The target is phosphoribosylformylglycinamidine synthase subunit PurS from an unclassified Synechococcus.

Target sequence: MPRFKARVLVHLRPSVLDPAGEATRSAAARLGIEGLQRLRIGKAVEMELEAPDEQEARRRLELLSDRLLANPVIEDWSLELDKP

Starting antibody Fv, numbered sequentially along each chain: VH: QVQLTESGPGLVAPSQSLSITCTVSGFPLARFDIHWVRQPPGKGLEWLVVIWQNDDTDYNSALKSRLSISKDNSKSQVFLKMNSLQTDDTAMYYCARKGTLAYWGQGTTLTVSS VL: DIELTQSPATLSVTPGDSVSLSCRASQSIDVFLHWYQQKSHESPRLLIKYADALHSGIPSRFSGSGSGTDFTLSINSVETEDFGMYFCQQSYSSPYTFGGGTKLEIK

Folding the sequences together gives this model.
Amino acid sequence: MPRFKARVLVHLRPSVLDPAGEATRSAAARLGIEGLQRLRIGKAVEMELEAPDEQEARRRLELLSDRLLANPVIEDWSLELDKP
Amino acid sequence: QVQLTESGPGLVAPSQSLSITCTVSGFPLARFDIHWVRQPPGKGLEWLVVIWQNDDTDYNSALKSRLSISKDNSKSQVFLKMNSLQTDDTAMYYCARKGTLAYWGQGTTLTVSS
Amino acid sequence: DIELTQSPATLSVTPGDSVSLSCRASQSIDVFLHWYQQKSHESPRLLIKYADALHSGIPSRFSGSGSGTDFTLSINSVETEDFGMYFCQQSYSSPYTFGGGTKLEIK
């Protein structure tokens, strides 16, 4: 079976407040880092998946992301699937 | 805010070609798939094509010979081109983000008429 | 191509009634079935994803069930804002086809 490398980025939706991101932006300003207009924190989930083809890999990874990796109430996710 | 906006010529004569643009904002186009869906007046929805985040494409097989899709990630734009237009291509054309189509544009009407 | 057959074509109800809409696939699509609502002159709105998962912001009176070939969208106590068209779509295999729709209208 082909082995696919994938990364799922999970992040808060734009309308959801990110207190950790704002706290990090404030701390960066105290360190002298200028110009940060916006800072949002998310997570990256790196995976390897064996599947018969790219279509099946996408189906499994999208379902996994939607049901398990992201909280559907406040988070969104994006899938980066490498060509084999 | 996640937004998608379609723009196109509105009225086109039969046998000509069409280009419709989907302009997106609030997310990086390079990370998401974009789908095109059309709806003839008073009729159902017809899926047309997807461009995946890795630039792979899948087309509705019935229309594949007349359709092409491309994108410019730096301009946040996806382009749908359709050749050999006929009157039954008259429809509302939508772009939408992700396979579960959670975000839709408002649509742009194409009328194919002499 | 995977064909989705929606029934009934039209469903006339009084607000407060509970209803079920059917979507049947020509072959197994596992749970890769999604439901949309479309009101006059509006874009489709995602209601249910992956057969039974309620999309964020959708009222809890909507629910979905099924797997394989037979799927149901249920609306518990229909409200006046729920009248319109309902479409199912499969994302199992390209082309990602839609059903023909069910019209929910006031009796």
């Amino acid at each position: 079976m082909p082995r696919f490398k994938a990364r799922v980025l999970v992040h808060l939706r734009p309308s959801v407040l990110d207190p950790a991101g704002e706290a990090t932006r404030s701390a960066a300003a105290r360190l002298g880092i200028e110009g940060l207009q916006r800072l949002r924190i998310g997570k990256a989930v790196e995976m390897e998946l064996e599947a018969p083809d790219e279509q099946e890999a996408r189906r499994r990874l999208e379902l996994l992301s939607d049901r398990l990796l992201a909280n559907p109430v406040i988070e969104d996710w994006s899938l980066e699937l490498d060509k084999p | 805010q996640v937004q998608l906006t379609e723009s196109g010529p509105g009225l086109v004569a039969p046998s000509q070609s069409l280009s419709i643009t989907c302009t997106v904002s609030g997310f990086p186009l390079a990370r998401f798939d974009i789908h095109w869906v059309r709806q003839p007046p008073g009729k159902g929805l017809e899926w047309l094509v997807v461009i995946w985040q890795n630039d792979d494409t899948d087309y509705n097989s019935a229309l594949k010979s007349r359709l092409s899709i491309s994108k410019d990630n730096s301009k946040s734009q996806v382009f749908l081109k359709m050749n050999s237009l006929q009157t039954d291509d008259t429809a509302m054309y939508y772009c939408a983000r992700k396979g579960t189509l959670a975000y839709w544009g408002q649509g742009t009407t194409l009328t194919v008429s002499s | 191509d995977i064909e989705l057959t929606q029934s009934p074509a039209t469903l006339s109800v009084t607000p407060g009634d509970s209803v079920s809409l059917s979507c049947r696939a020509s072959q197994s699509i596992d749970v890769f079935l999604h439901w949309y609502q479309q009101k006059s002159h509006e874009s489709p709105r995602l209601l249910i994803k992956y057969a039974d998962a309620l999309h964020s912001g959708i009222p809890s009176r909507f629910s979905g069930s099924g797997s394989g070939t037979d799927f149901t969208l249920s609306i518990n106590s229909v409200e006046t804002e729920d009248f319109g068209m309902y479409f199912c779509q499969q994302s199992y295999s390209s082309p990602y086809t839609f059903g023909g729709g069910t019209k929910l209208e006031i009796k």

All structures here are models, and every binding outcome is predicted from them rather than measured.

What happens with VH Arg31Leu + Gln53Glu + Asp56Gly? In CDR-H1, Arg31 rests on target Leu9. In CDR-H2, Gln53 hydrogen-bonds to target Arg58 and touches Glu80, while Asp56 pairs with target Lys83 but sits near the like-charged Glu54.

The result is a predicted gain, and this mutant becomes the baseline. VH Glu53 forms a salt bridge with target Arg58, packs against Leu79 and Glu80, and hydrogen-bonds to the Leu81 backbone. VH Leu31 moves onto target Glu80, and VH Gly56 only grazes Lys83. Better charge matching may explain the gain, though the mutations share the credit.

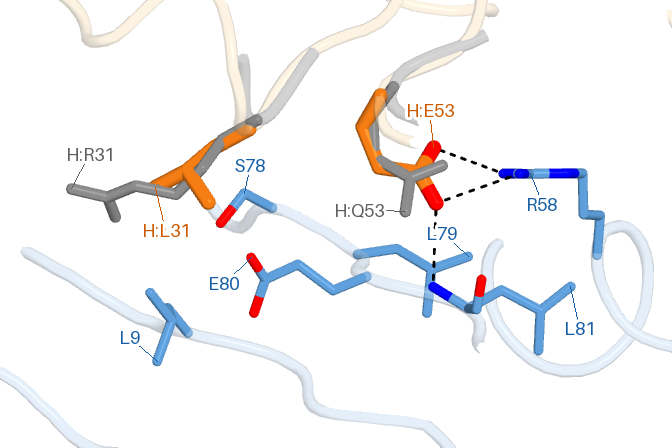
VH Gln53Glu and Arg31Leu near target Leu9, Arg58, Glu80 and Leu81, with old side chains gray, new ones orange and target residues blue. Only one of the repeated predictions is pictured each time, with dashes for its possible hydrogen bonds; only those that persist from model to model count as bonds in the text.

How does VH Phe32Trp + VL Lys49Thr fare? The CDR-H1 phenylalanine lies against target Ser78, and the framework lysine makes a salt bridge with target Asp66.

A loss is predicted. VH Trp32 extends its packing to target Trp77, but VL Thr49 hardly reaches Asp66. The missing salt bridge may outweigh the added packing.

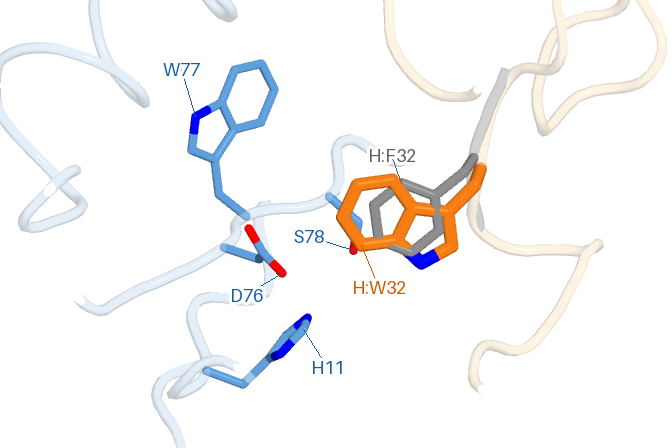
VH Phe32Trp beside target His11, Asp76, Trp77 and Ser78.

What about VH Tyr103Thr + VL Phe32Tyr? Tyr103, in CDR-H3, hydrogen-bonds to target Asp76, and Phe32, in CDR-L1, packs against target Arg59 and Leu63.

Predicted binding is essentially unchanged. VH Thr103 has no lasting contact, while VL Tyr32 keeps the packing and adds a hydrogen bond to the target Arg59 backbone. The changes may offset each other, or each may matter little.

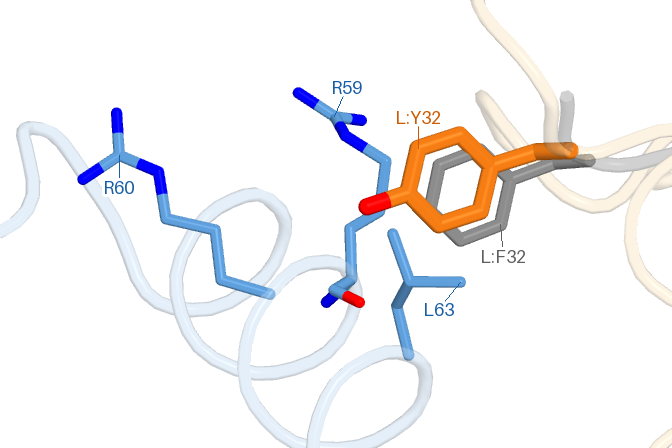
VL Phe32Tyr beside target Arg59, Arg60 and Leu63.

What does VH Gly99Thr do? This CDR-H3 glycine has no stable contact with the target.

It brings a predicted gain and is carried forward. VH Thr99 hydrogen-bonds to target Glu62, probably because a short side chain with a hydroxyl suits that helical carboxylate. The gain comes even though VH Asp33 now sits near the same negative charge.

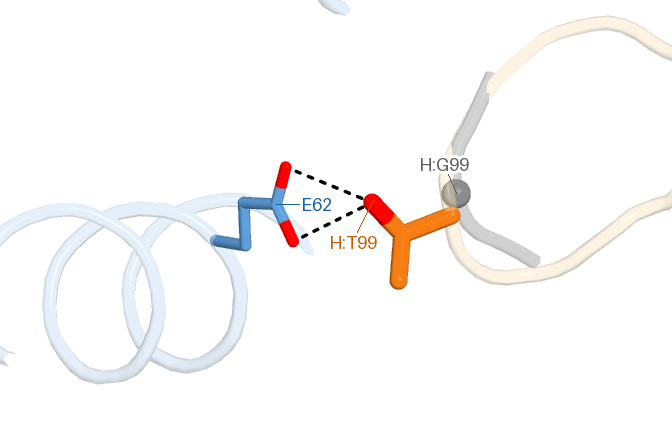
VH Gly99Thr beside target Glu62.

Does VH Leu31Gln make a difference? The leucine leans on target Glu80.

Neither a gain nor a loss is predicted. VH Gln31 only brushes target Leu9, Ser78 and Leu79, which suggests that the leucine's packing contributes little.

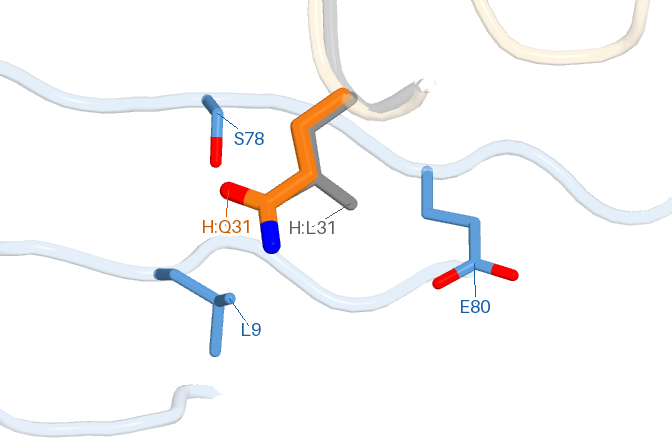
VH Leu31Gln near target Leu9, Ser78 and Glu80.

What follows from VH Lys98Asn + Thr99Arg + VL Pro95Thr? In CDR-H3, Lys98 lies along target Trp77 and hydrogen-bonds to its backbone, and Thr99 bonds to target Glu62. Pro95, in CDR-L3, has no steady contact.

This mutant shows a large predicted loss. VH Arg99 makes a salt bridge with target Glu62, but neither VH Asn98 nor VL Thr95 engages the target. Losing the lysine's hold on Trp77 is a plausible cause, although the bulky arginine or the removal of proline could also disturb the loops.

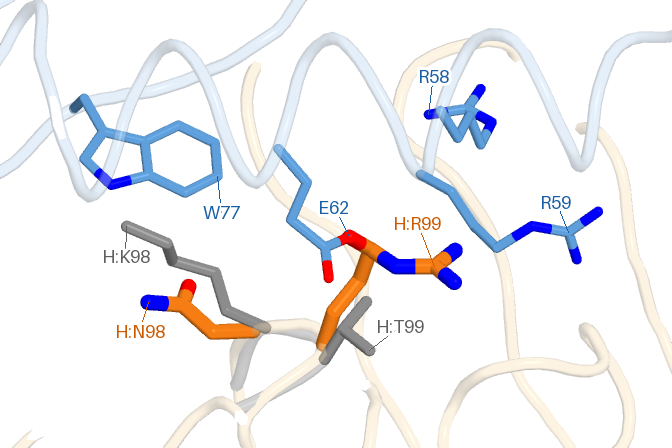
VH Thr99Arg and Lys98Asn near target Arg58, Arg59, Glu62 and Trp77.

How do the models judge VH Thr99Asp + VL Tyr92Met? The threonine is hydrogen-bonded to target Glu62. The CDR-L3 tyrosine packs on target Arg59 and bonds to it through its own backbone.

They predict a large loss. VL Met92 preserves both interactions, whereas VH Asp99 presses a negative charge against target Glu62. Repulsion is the likelier culprit, though methionine may also be a poor substitute for the ring.

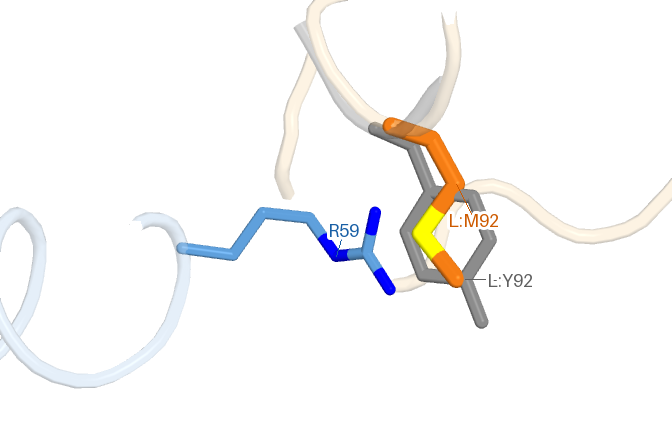
VL Tyr92Met beside target Arg59.

What comes of VL Phe32Ile + Tyr50Asn? Phe32 covers target Arg59 and Leu63. Tyr50, in CDR-L2, packs against target Leu63 and Asp66, and its backbone bonds to Arg67.

The predicted loss is large. VL Ile32 touches the same residues, and VL Asn50 keeps Leu63 and Arg67 while hydrogen-bonding to Asp66. The contacts alone do not explain the drop, but smaller side chains may cover this helix less well than aromatic rings.

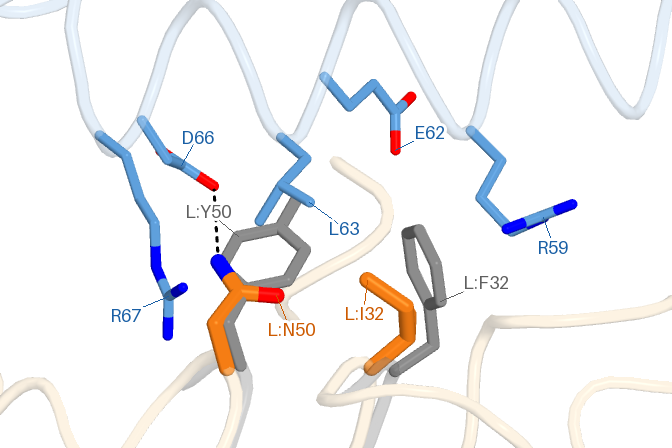
VL Tyr50Asn and Phe32Ile against target Arg59, Leu63, Asp66 and Arg67.

Where does VH Leu31Ile + Phe32Tyr lead? These CDR-H1 neighbors rest on target Glu80 and Ser78, respectively.

The prediction stays level with the baseline. VH Ile31 touches both residues, and VH Tyr32 stays on Ser78 while hydrogen-bonding to target His11. This edge of the interface seems to accept conservative changes without rewarding them.

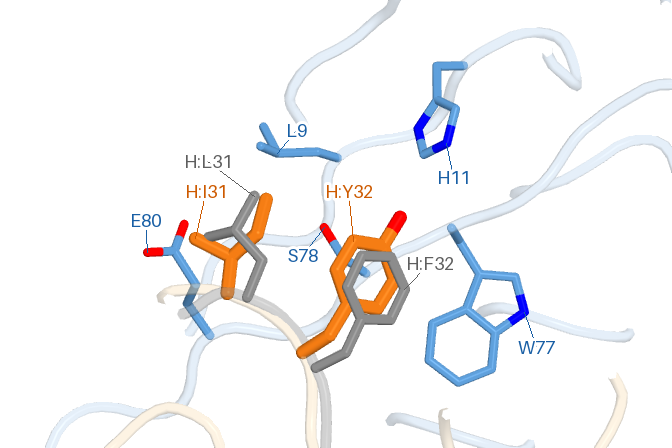
VH Leu31Ile and Phe32Tyr near target His11, Ser78 and Glu80.

What is the effect of VH Asp33Ser + Tyr103Thr? Asp33, in CDR-H1, lies close to the like-charged target Glu62, and Tyr103 now only skims target Arg13 and Asp76.

Together they give a predicted gain and enter the baseline. Neither new residue holds a contact, but VH Lys98 gains a salt bridge with target Asp76. Relief of repulsion near Glu62 is a reasonable explanation, since Tyr103Thr brought no gain in its earlier pairing, but neither mutation is tested alone.

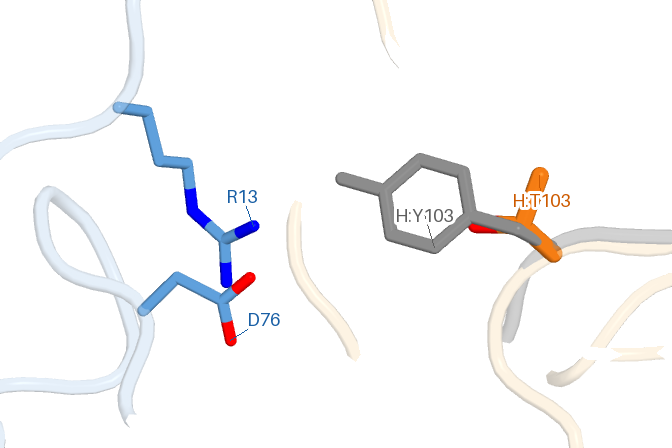
VH Tyr103Thr near target Arg13 and Asp76.

How does VH Asn54Glu compare? This CDR-H2 asparagine hydrogen-bonds to target Glu54, Arg58 and the Leu81 backbone, and packs on Lys83.

It comes out as a predicted loss. The new glutamate forms salt bridges with target Arg58 and Lys83, but gives up the asparagine's hydrogen bonds and approaches the target's own Glu54. A neutral amide, able both to donate and to accept, probably suits this mix of charges better.

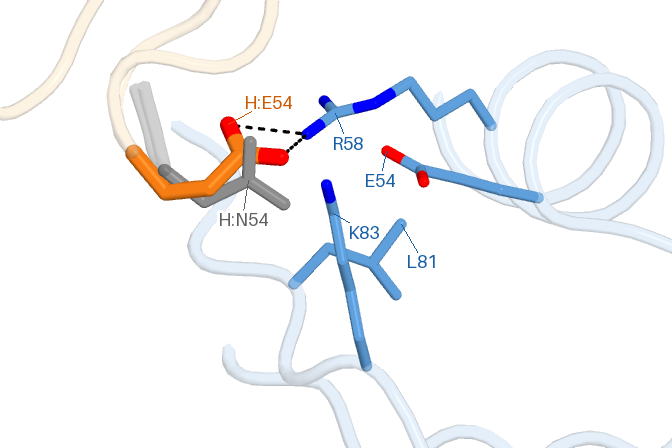
VH Asn54Glu among target Glu54, Arg58, Leu81 and Lys83.

What does VL Val31Leu change? The CDR-L1 valine sits against target Leu63.

Predicted binding holds steady. VL Leu31 makes the same hydrophobic contact, so the extra length apparently adds little.

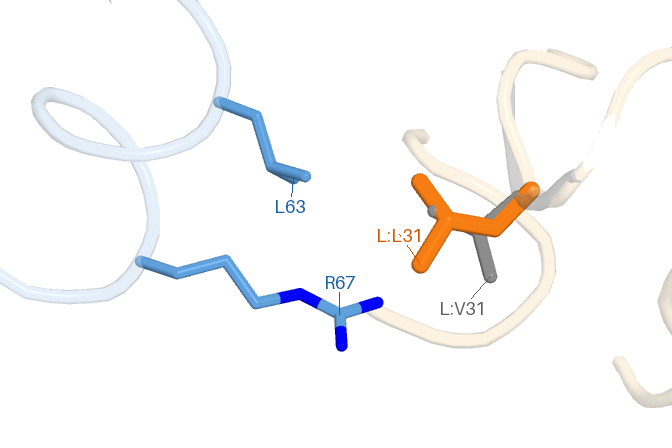
VL Val31Leu near target Leu63 and Arg67.

And VL Val31Asp + Tyr50Ala? Both original residues pack on target Leu63, and the tyrosine also meets Asp66 and, through its backbone, Arg67.

Here a large loss is predicted. VL Asp31 scarcely touches target Arg67, and VL Ala50 retains just the backbone bond. Neither packs on Leu63 any longer, which probably accounts for much of the loss.

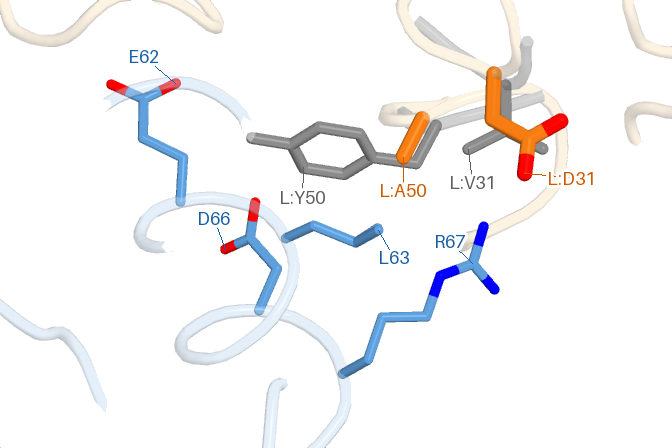
VL Tyr50Ala and Val31Asp near target Glu62, Leu63, Asp66 and Arg67.

Does VL Ser94Lys shift anything? This CDR-L3 serine makes only glancing contact with target Gln55.

No real change is predicted. VL Lys94 is just as loosely engaged, as might be expected at the rim of an interface.

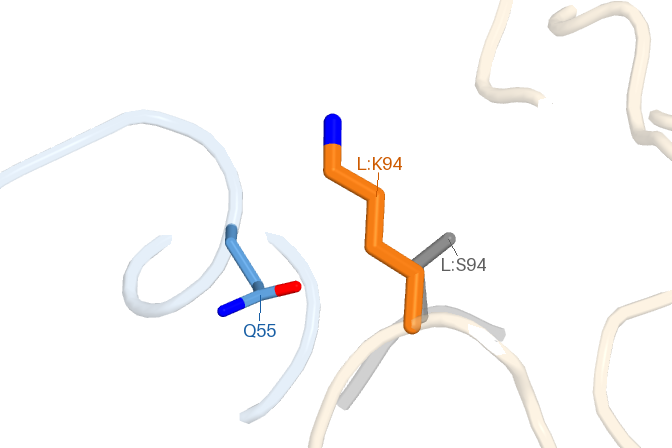
VL Ser94Lys near target Gln55.

What happens with VH Trp52Gly + VL Val31Glu? The CDR-H2 tryptophan packs against target Arg58, and the valine against target Leu63.

The outcome is a large predicted loss. The complex cannot be modeled with confidence, so no new contacts can be described. Removing a broad ring from Arg58 and putting a charge beside Leu63 could each be responsible.

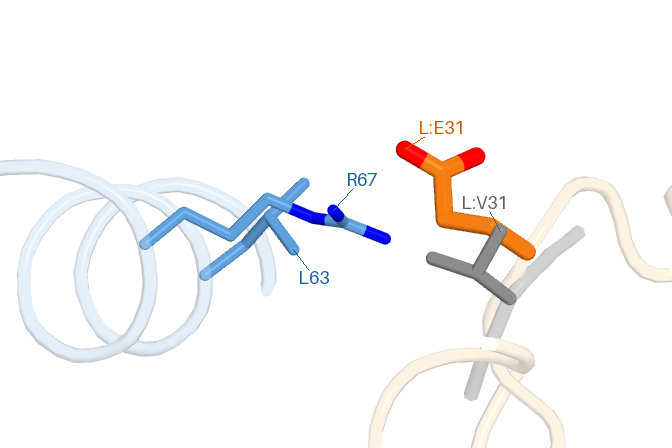
VL Val31Glu near target Leu63 and Arg67, in an uncertain pose.

What does the reversion VH Glu53Gln do? The glutamate pairs with target Arg58, packs on Leu79 and Glu80, and bonds to the Leu81 backbone.

It produces a predicted loss. VH Gln53 is left with a hydrogen bond to the target Leu79 backbone, and VH Asn54 loses its bond to Arg58. Since the side chains are similar in size, the negative charge probably matters, and it likely contributed to the first mutant's gain.

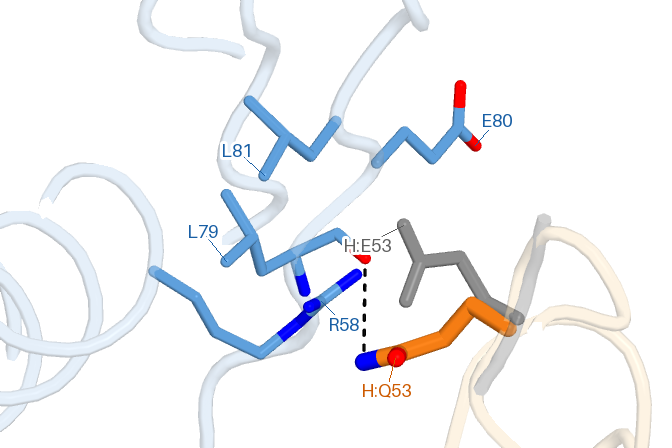
VH Glu53Gln near target Arg58, Leu79, Glu80 and Leu81.

The best design carries VH Arg31Leu + Asp33Ser + Gln53Glu + Asp56Gly + Gly99Thr + Tyr103Thr, with VL unchanged. It shows a large predicted gain over the start, and its interface is modeled with confidence.

Its sequence is: VH: QVQLTESGPGLVAPSQSLSITCTVSGFPLALFSIHWVRQPPGKGLEWLVVIWENDGTDYNSALKSRLSISKDNSKSQVFLKMNSLQTDDTAMYYCARKTTLATWGQGTTLTVSS VL: DIELTQSPATLSVTPGDSVSLSCRASQSIDVFLHWYQQKSHESPRLLIKYADALHSGIPSRFSGSGSGTDFTLSINSVETEDFGMYFCQQSYSSPYTFGGGTKLEIK

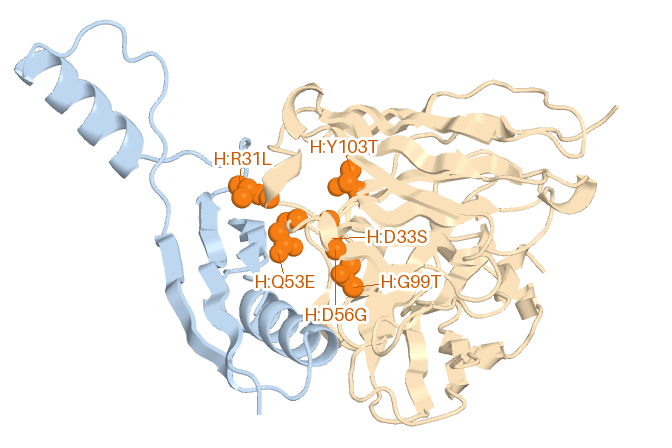
The final complex, with the target pale blue, the binder pale orange and side chains that differ from the start as orange spheres.

So what does this target want from a binder? Around target Arg58, the predictions favor an acid at VH 53, a neutral amide at VH 54 and, less certainly, tryptophan at VH 52. Target Glu62 favors a small hydrogen-bond donor such as VH Thr99. The best design also keeps positive partners for the target's aspartates, VH Arg97 and Lys98 for Asp76 and VL Lys49 for Asp66, while VL Asp52 pairs with target Arg67.

Along the helix bearing target Arg59 and Leu63, the predictions favor aromatic rings at VL 32, 50 and 92 and a hydrophobic residue at VL 31, though the losses there all come from combined mutations. VH 31 and VL 94 appear tolerant. The changes to avoid are acids facing target Glu54 or Glu62, charges beside Leu63, and trimming the rings and lysines that line the interface.